# A minibinder against Immundisolibacter sp. glycerophosphodiester phosphodiesterase

Target sequence: MLRIAHRGASAIAPENTLLAIERAIALGAAWVEVDVQACADGLVVIHDDTLERTTDGHGPVARQTLATLRALDAGGGQRIPLPQEVLALCRGRCAVNLELKGPGVAPRLLPLLRDALAGGWPADALLCSSFDWRQLETLRSALPGLPLGVLCEQVDAATVVMSRQLEARVIACALEHADAAAVAAAHGAGCAP

Starting binder sequence: SPGYRLLSREVSYDPNDPEGLIIIITYIGLDKETNFVMRLDVIIDRKRGMLIIIIEPLFKVHQ

Backbone model:
């Protein structure tokens, strides 16, 4: 059975923190999913585009510097992680799904992904996913073997076309929009009907 | 779907959480555009409210 820890073990530690990820690994998670956003001068691991729900900070993530974000409390004295910290923690221990949230993530994520792969991360243990398909195209163009996940609200013809163009390994949508046509469209995205 | 075969159907649930139901339906088929035998895992995750499809090329059929 595939075990995926969404934002780490968020039921027992603050979401999207290194502690939550460590706890998920200790509980036997096969995959950890985290959310990556761009700030003014780098990338951070956080779900919301604002700071108030999960940190003691305020305002938009995109306007903050790394130095400012790294000084914040993300819960229980945990810092907002960097994507490279997540990759280092998980290496050799579990697979990682990096969800790209908001604009400007892919170009800054590429050097980190190249370093991880050159350092021996198995490509099959990495997944990058996004609702922003243009950022997925950027990743595919630069890293032909990187597993990608196409996120959408509803699986439709555009999803199928994009999934085949990207050679996606995952398609995911909201269950409330799932139906038999969505499953059939996914068969077309993965294999000929 | 024609050309796909059902390999397995697994149901997992948490008896203490009615929304803890996960259904995994696994298919295998040939992708005629790439000549790979493909595995598809269709996952219905009611707790997260997500349909997740995992696409895995297994091996290429030689011509």
């Amino acid at each position: 059975m595939l075990r995926i820890a969404h934002r780490g073990a968020s039921a027992i530690a603050p979401e999207n923190t290194l502690l939550a990820i460590e706890r998920a690994i200790a509980l036997g998670a096969a995959w950890v999913e985290v959310d990556v956003q761009a700030c003014a001068d780098g990338l951070v691991v956080i779900h919301d585009d604002t700071l108030e729900r999960t940190t003691d900070g305020h305002g938009p993530v995109a306007r903050q510097t790394l130095a400012t974000l790294r000084a914040l409390d993300a819960g229980g004295g945990q810092r907002i992680p960097l994507p490279q910290e997540v990759l280092a923690l998980c290496r050799g221990r579990c697979a990682v799904n990096l969800e790209l949230k908001g604009p400007g993530v892919a170009p800054r994520l590429l050097p980190l992904l190249r370093d991880a792969l050159a350092g021996g991360w198995p490509a099959d243990a990495l997944l990058c996913s996004s609702f922003d398909w243009r950022q997925l195209e950027t990743l595919r163009s630069a890293l032909p073997g990187l597993p990608l996940g196409v996120l959408c609200e509803q699986v439709d013809a555009a999803t199928v076309v994009m999934s085949r163009q990207l050679e996606a390994r995952v398609i995911a949508c909201a269950l409330e929009h799932a139906d038999a046509a969505a499953v059939a469209a996914a068969h077309g995205a993965g294999c000929a009907p | 779907s024609p050309g796909y075969r059902l390999l397995s159907r697994e149901v997992s649930y948490d008896p203490n959480d009615p929304e803890g139901l996960i259904i995994i339906i696994t298919y295998i088929g040939l992708d005629k555009e790439t000549n790979f035998v493909m595995r598809l895992d269709v996952i219905i995750d009611r707790k997260r409210g997500m349909l997740i499809i995992i696409i895995e090329p297994l091996f290429k059929v030689h011509q």

All structures and effects on binding described here were computed predictions, not laboratory measurements.

## The binder's sheet and target H187

The first mutant combined L6I, G29T and M38W. Binder M38 had rested against target C191, while L6 and G29 had no lasting contacts. The replacements were expected to strengthen the complex, and this mutant became the reference for further changes. W38 covered target G190 and C191, T29 reached target H187, and I6 made no stable contact. The larger side chains probably filled space, outweighing the loss of contacts from binder S1.

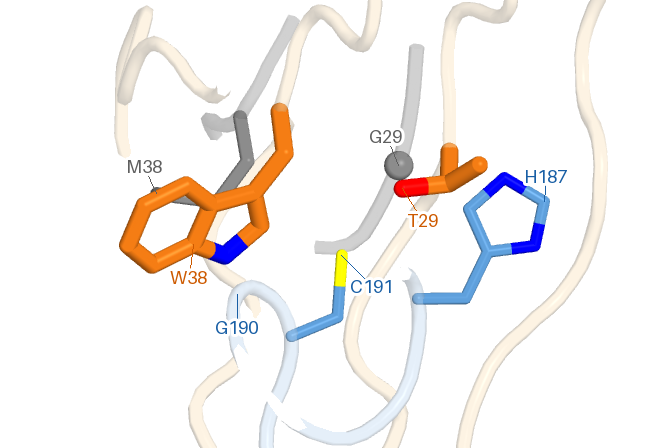
M38W and G29T near target H187, G190 and C191, with old side chains gray, new ones orange and target residues blue. Only one of the repeated predictions is pictured each time, with dashes for its possible hydrogen bonds; a bond that most other predictions lack is treated as absent in the text.

Y4E, I44L and I53Y altered residues that had touched target H187, L175 and A186, respectively. They seemed to hurt predicted binding severely and were dropped. The binder could not be placed reliably. Tyrosine may have crowded target A186, or glutamate removed useful aromatic packing.

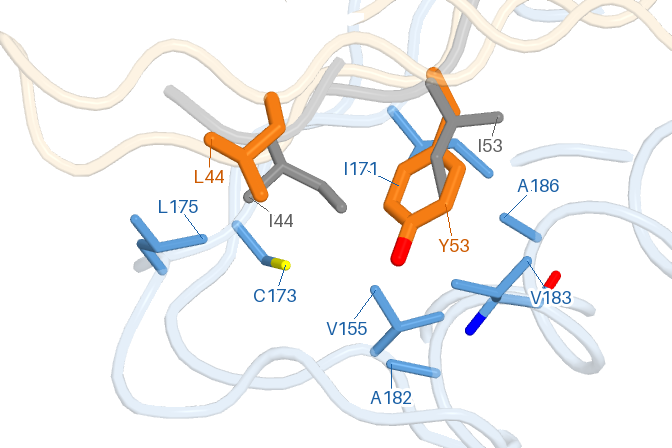
I53Y and I44L near target I171, L175 and A186.

E33P and L40I changed a loop residue without a stable partner and a leucine lying against target H187. The pair was predicted to destabilize the complex and was not kept. The binder shifted, I40 only grazed target H187, and binder Y4 lost that contact. Isoleucine, which branches closer to the backbone, may have fitted less well.

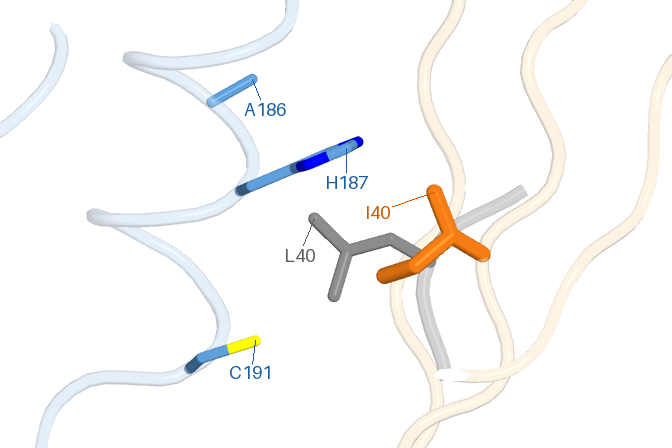
L40I near target A186, H187 and C191.

Y27F, D31P and E33D came next. Binder Y27 had touched target H187, D31 had met target C191 and hydrogen-bonded to the A192 backbone, and E33 had been free. Modelled binding fell far below the reference, which was retained. In a shifted pose, F27 and P31 had no lasting contacts, and D33 skimmed target P193. Proline cannot reproduce aspartate's polar contact and may also have distorted its strand.

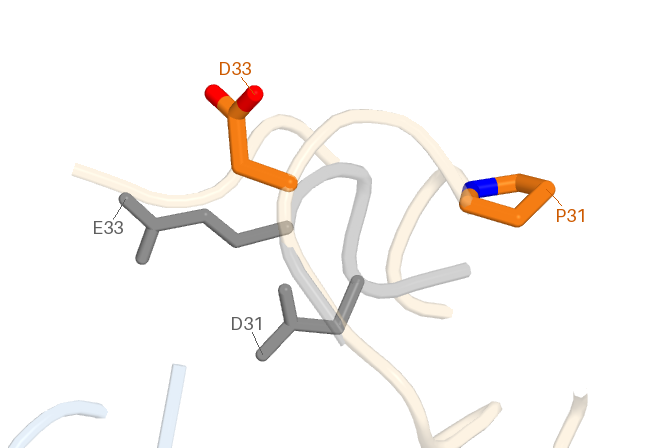
D31P and E33D, with the old binder laid onto the new pose.

## The strand pairing along target R169 to L175

D31G, L51F and I55Y were applied together. Binder D31 had contacted target C191 and A192. L51 and I55 had formed backbone hydrogen bonds with target C173 and R169, while their side chains met target C173 and A178, and I171 and G190, respectively. This mutant was greatly impaired in predicted binding and was discarded. No dependable pose emerged, possibly because the rings were too bulky for the strands to pair.

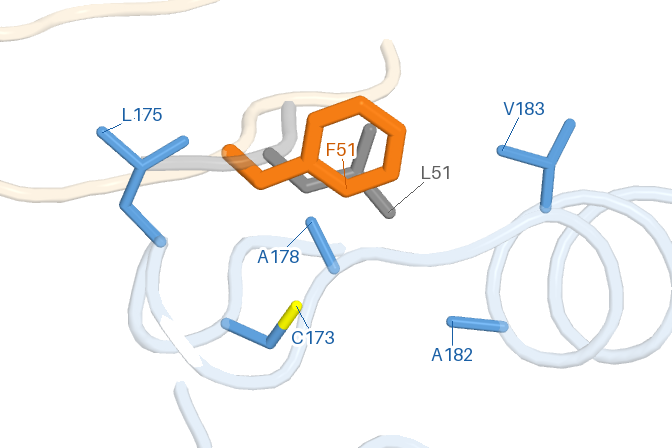
L51F near target C173, L175 and A178.

D14S, I44L and L51I replaced residues that had brushed target R3, leaned on target L175, and met target C173 and A178, respectively. With these applied, computed binding went down sharply, and the reference stayed. The binder's placement was uncertain, leaving no contacts to interpret. Since leucine and isoleucine are equal in size, side-chain shape may have mattered, although D14S could have contributed.

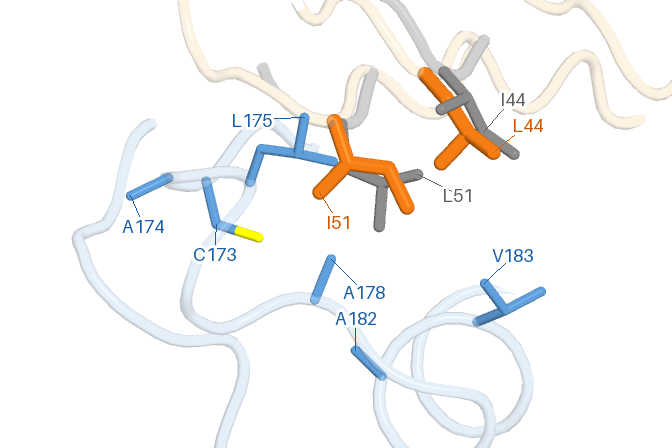
L51I and I44L near target C173, L175 and A178.

The next mutant carried T29I, G49N and L51Y. Binder T29 had touched target H187, G49 had paired with the target L175 backbone, and L51 had sat against target C173 and A178. The set was expected to weaken the complex greatly and was rejected. It gave no reliable pose, like the other mutants at position 51, suggesting that this site suited leucine.

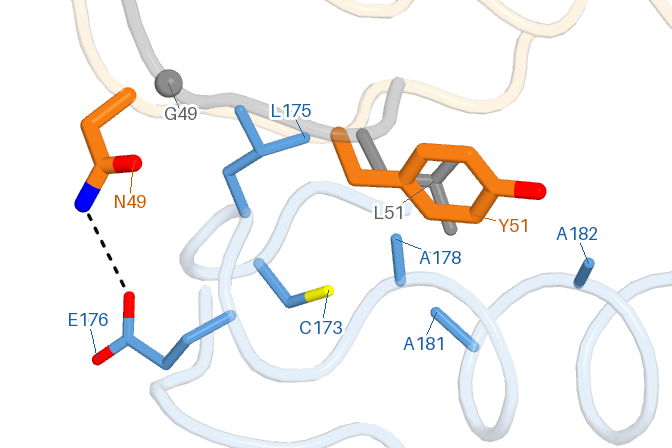
L51Y and G49N near target C173, L175 and A178.

I44L, G49D and I52S changed two binder residues contacting target L175 and one lightly touching target V170, I171 and A172. They appeared to hurt predicted binding and were set aside. D49 kept the backbone hydrogen bond, but L44 only brushed target L175 and S52 no longer reached target V170. Looser hydrophobic packing was a plausible cause. Because a pose survived here, I44L alone probably did not explain the earlier losses of pose.

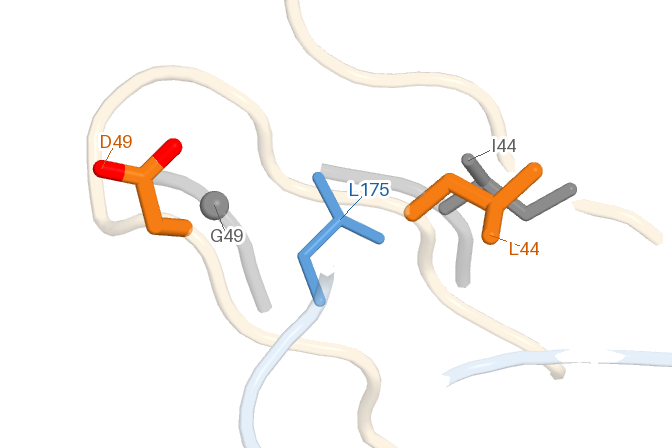
G49D and I44L near target L175.

## The periphery and the contacts with target V183 and H6

I23K and P57K replaced strand residues that had no persistent target contact. The pair was predicted to stabilize the complex and entered the reference. Neither lysine engaged the target, and binder N16 loosened its contact with target R3, so the contacts did not explain the gain. Removing a strand proline may have helped the binder's own fold.

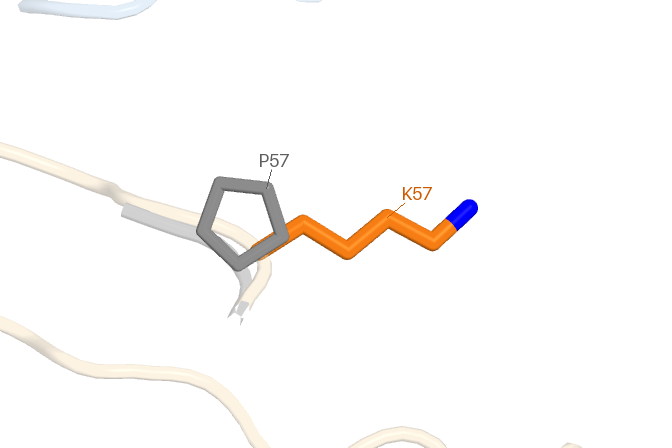
P57K, with no target residue close enough to be drawn.

Y27S, L40Y and R48S followed. Binder Y27 had lain against target V183 and H187, L40 against target A186 and H187, and R48 against target H6. Modelled binding was down relative to the reference, which stood. S27 scarcely reached target H187, Y40 kept H187 but lost A186, and S48 had no stable partner. Binder W38 also lost target C191, so reduced packing at several sites was the likely cause.

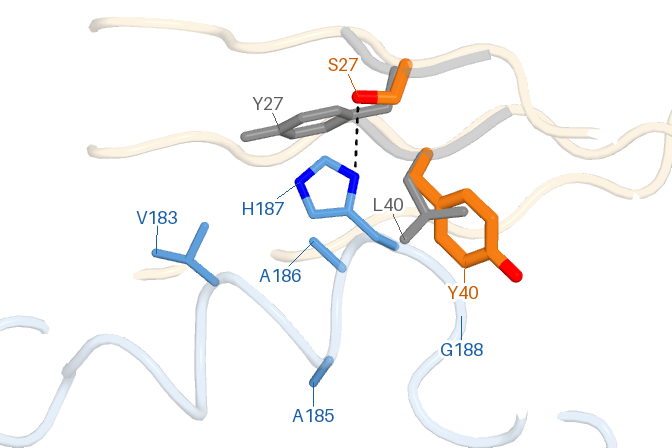
L40Y and Y27S near target V183, A186 and H187.

E33D, D45L and R48K altered residues that had grazed target A192 and P193, brushed target L175, and rested on target H6, respectively. Carrying them, the binder was severely impaired in predicted binding, and none was kept. No trustworthy pose was obtained. Lysine lacks arginine's flat guanidinium group, which may have suited the histidine, but the other replacements could equally have been responsible.

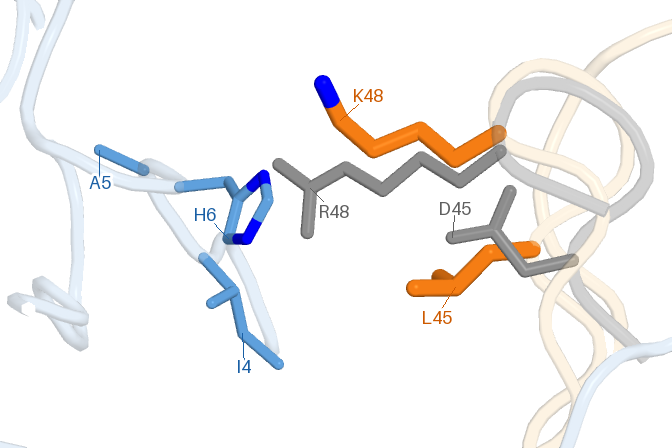
R48K and D45L near target I4, A5 and H6.

Y27I and E33M replaced the ring lying on target V183 and H187 and the glutamate skimming target A192 and P193. With both applied, computed binding went down, and the reference was retained. Neither new residue held a contact. As with phenylalanine and serine at position 27, the tyrosine's packing was lost, which probably contributed.

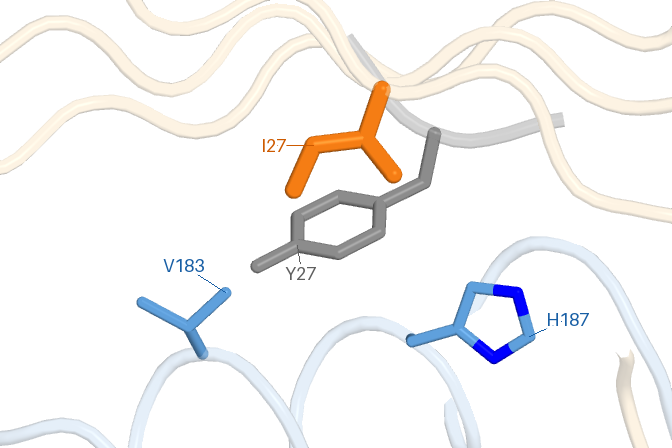
Y27I near target V183 and H187.

I6V, N16L and I52L changed residues in marginal contact with target H187, R3 and the V170 to A172 stretch, respectively. They were expected to weaken the complex and were not adopted. L16 settled against target R3 and binder P15 gained target M1, but V6 lost target H187 and L52 lost target V170. These small changes did not clearly explain the decline.

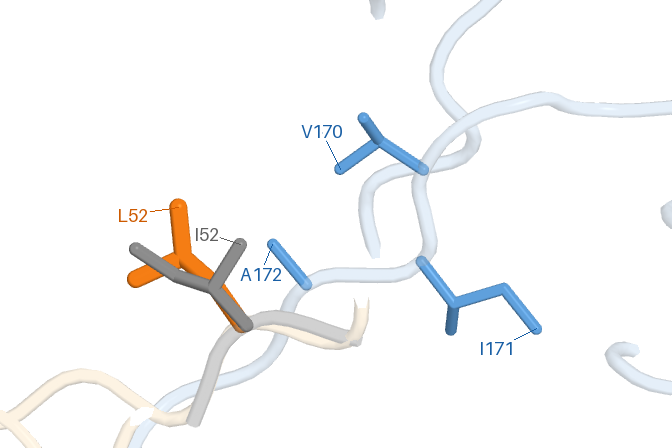
I52L near target V170, I171 and A172.

## The aromatic cluster and the adjoining strand

L21K, L40F and E56D were combined. Of the old residues, only L40 had held contacts, with target A186 and H187. The replacements seemed to help predicted binding and were carried into the reference. F40 kept both contacts and extended to target G190 and C191, D56 formed a salt bridge with target R169, and K21 stayed free. The broader packing, the charge pair or both may have helped. Tyrosine had not achieved this coverage at position 40, perhaps because of its hydroxyl or its accompanying replacements.

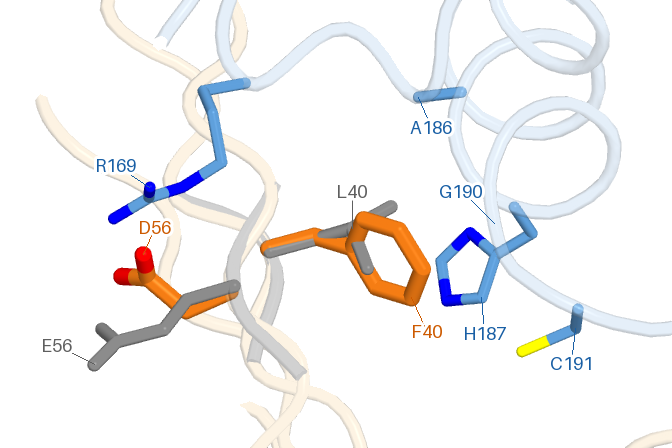
L40F and E56D near target R169, A186, H187, G190 and C191.

Y4T and M50I replaced a ring resting on target H187 and C191 and a methionine against target C173. The predicted outcome was a less stable complex, so the reference stayed. T4 instead touched target G188 and hydrogen-bonded to its backbone, while I50 made only glancing contacts. Binder Y27 lost target V183 and T29 lost target H187, suggesting that the new hydrogen bond did not repay the disturbance nearby.

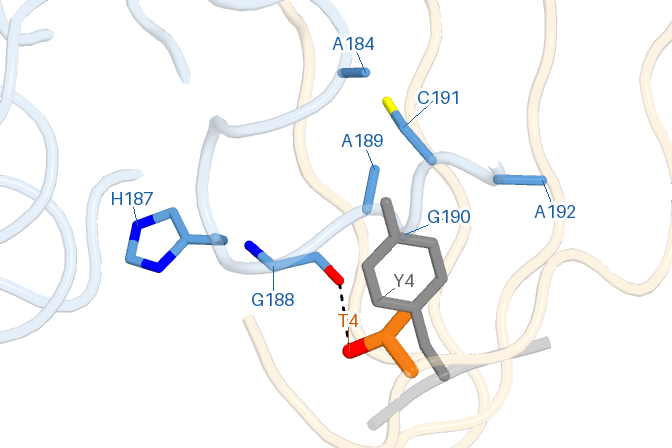
Y4T near target H187, G188 and C191.

Y4W and I52M changed the same tyrosine on target H187 and C191 and the isoleucine brushing target V170 to A172. Modelled binding fell below the reference, and the pair was dropped. M52 reached target M1, I4, V170 and A172, but W4 kept only target H187, and binder E33 lost target A192. Tryptophan may have fitted poorly, and methionine's wider reach did not yield a net gain.

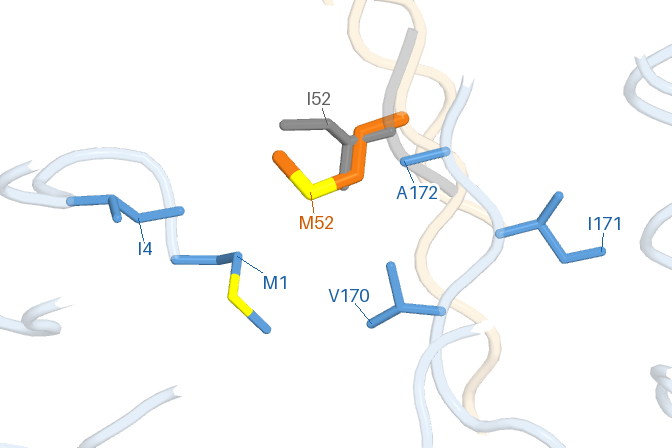
I52M near target M1, I4, V170 and A172.

## The complete interface

The best design carried L6I, L21K, I23K, G29T, M38W, L40F, E56D and P57K. Its predicted binding was far better than that of the starting binder, and its interface was modelled with confidence.

Final binder sequence: SPGYRILSREVSYDPNDPEGKIKIITYITLDKETNFVWRFDVIIDRKRGMLIIIIDKLFKVHQ

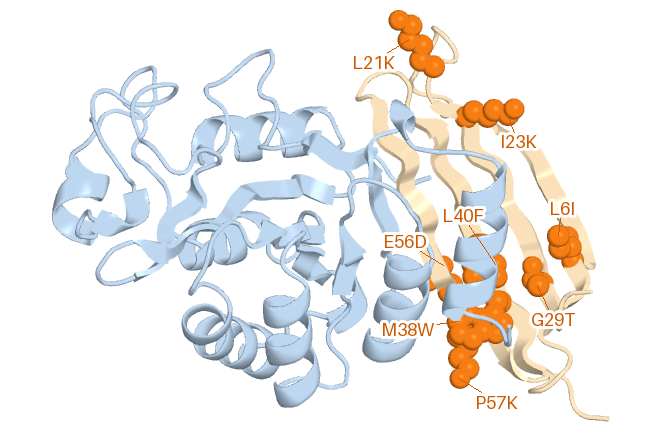
The whole final complex, with the target pale blue, the binder pale orange and side chains that differ from the start as orange spheres.

The predictions favored a binder strand whose G49, L51, I53 and I55 paired with the backbone of target L175, C173, I171 and R169. Aliphatic side chains, particularly leucine at 51, suited this strand, with binder I44 against target L175, M50 against target C173 and an acidic D56 opposite target R169. Beside it, they favored binder aromatics Y4, Y27, W38 and F40 over the target surface from V183 to C191. Small polar residues supplied hydrogen bonds, T29 to target H187 and D31 to target A192, while binder R48 met target H6.

The predictions disfavored mutants with rings at binder positions 51, 53 or 55, proline or glycine at 31, or replacements of Y4, Y27, R48 or G49. Even exchanges between leucine and isoleucine at 40, 44, 51 and 52 accompanied weaker predicted binding. Because every mutant combined replacements, these preferences remained inferences about individual positions.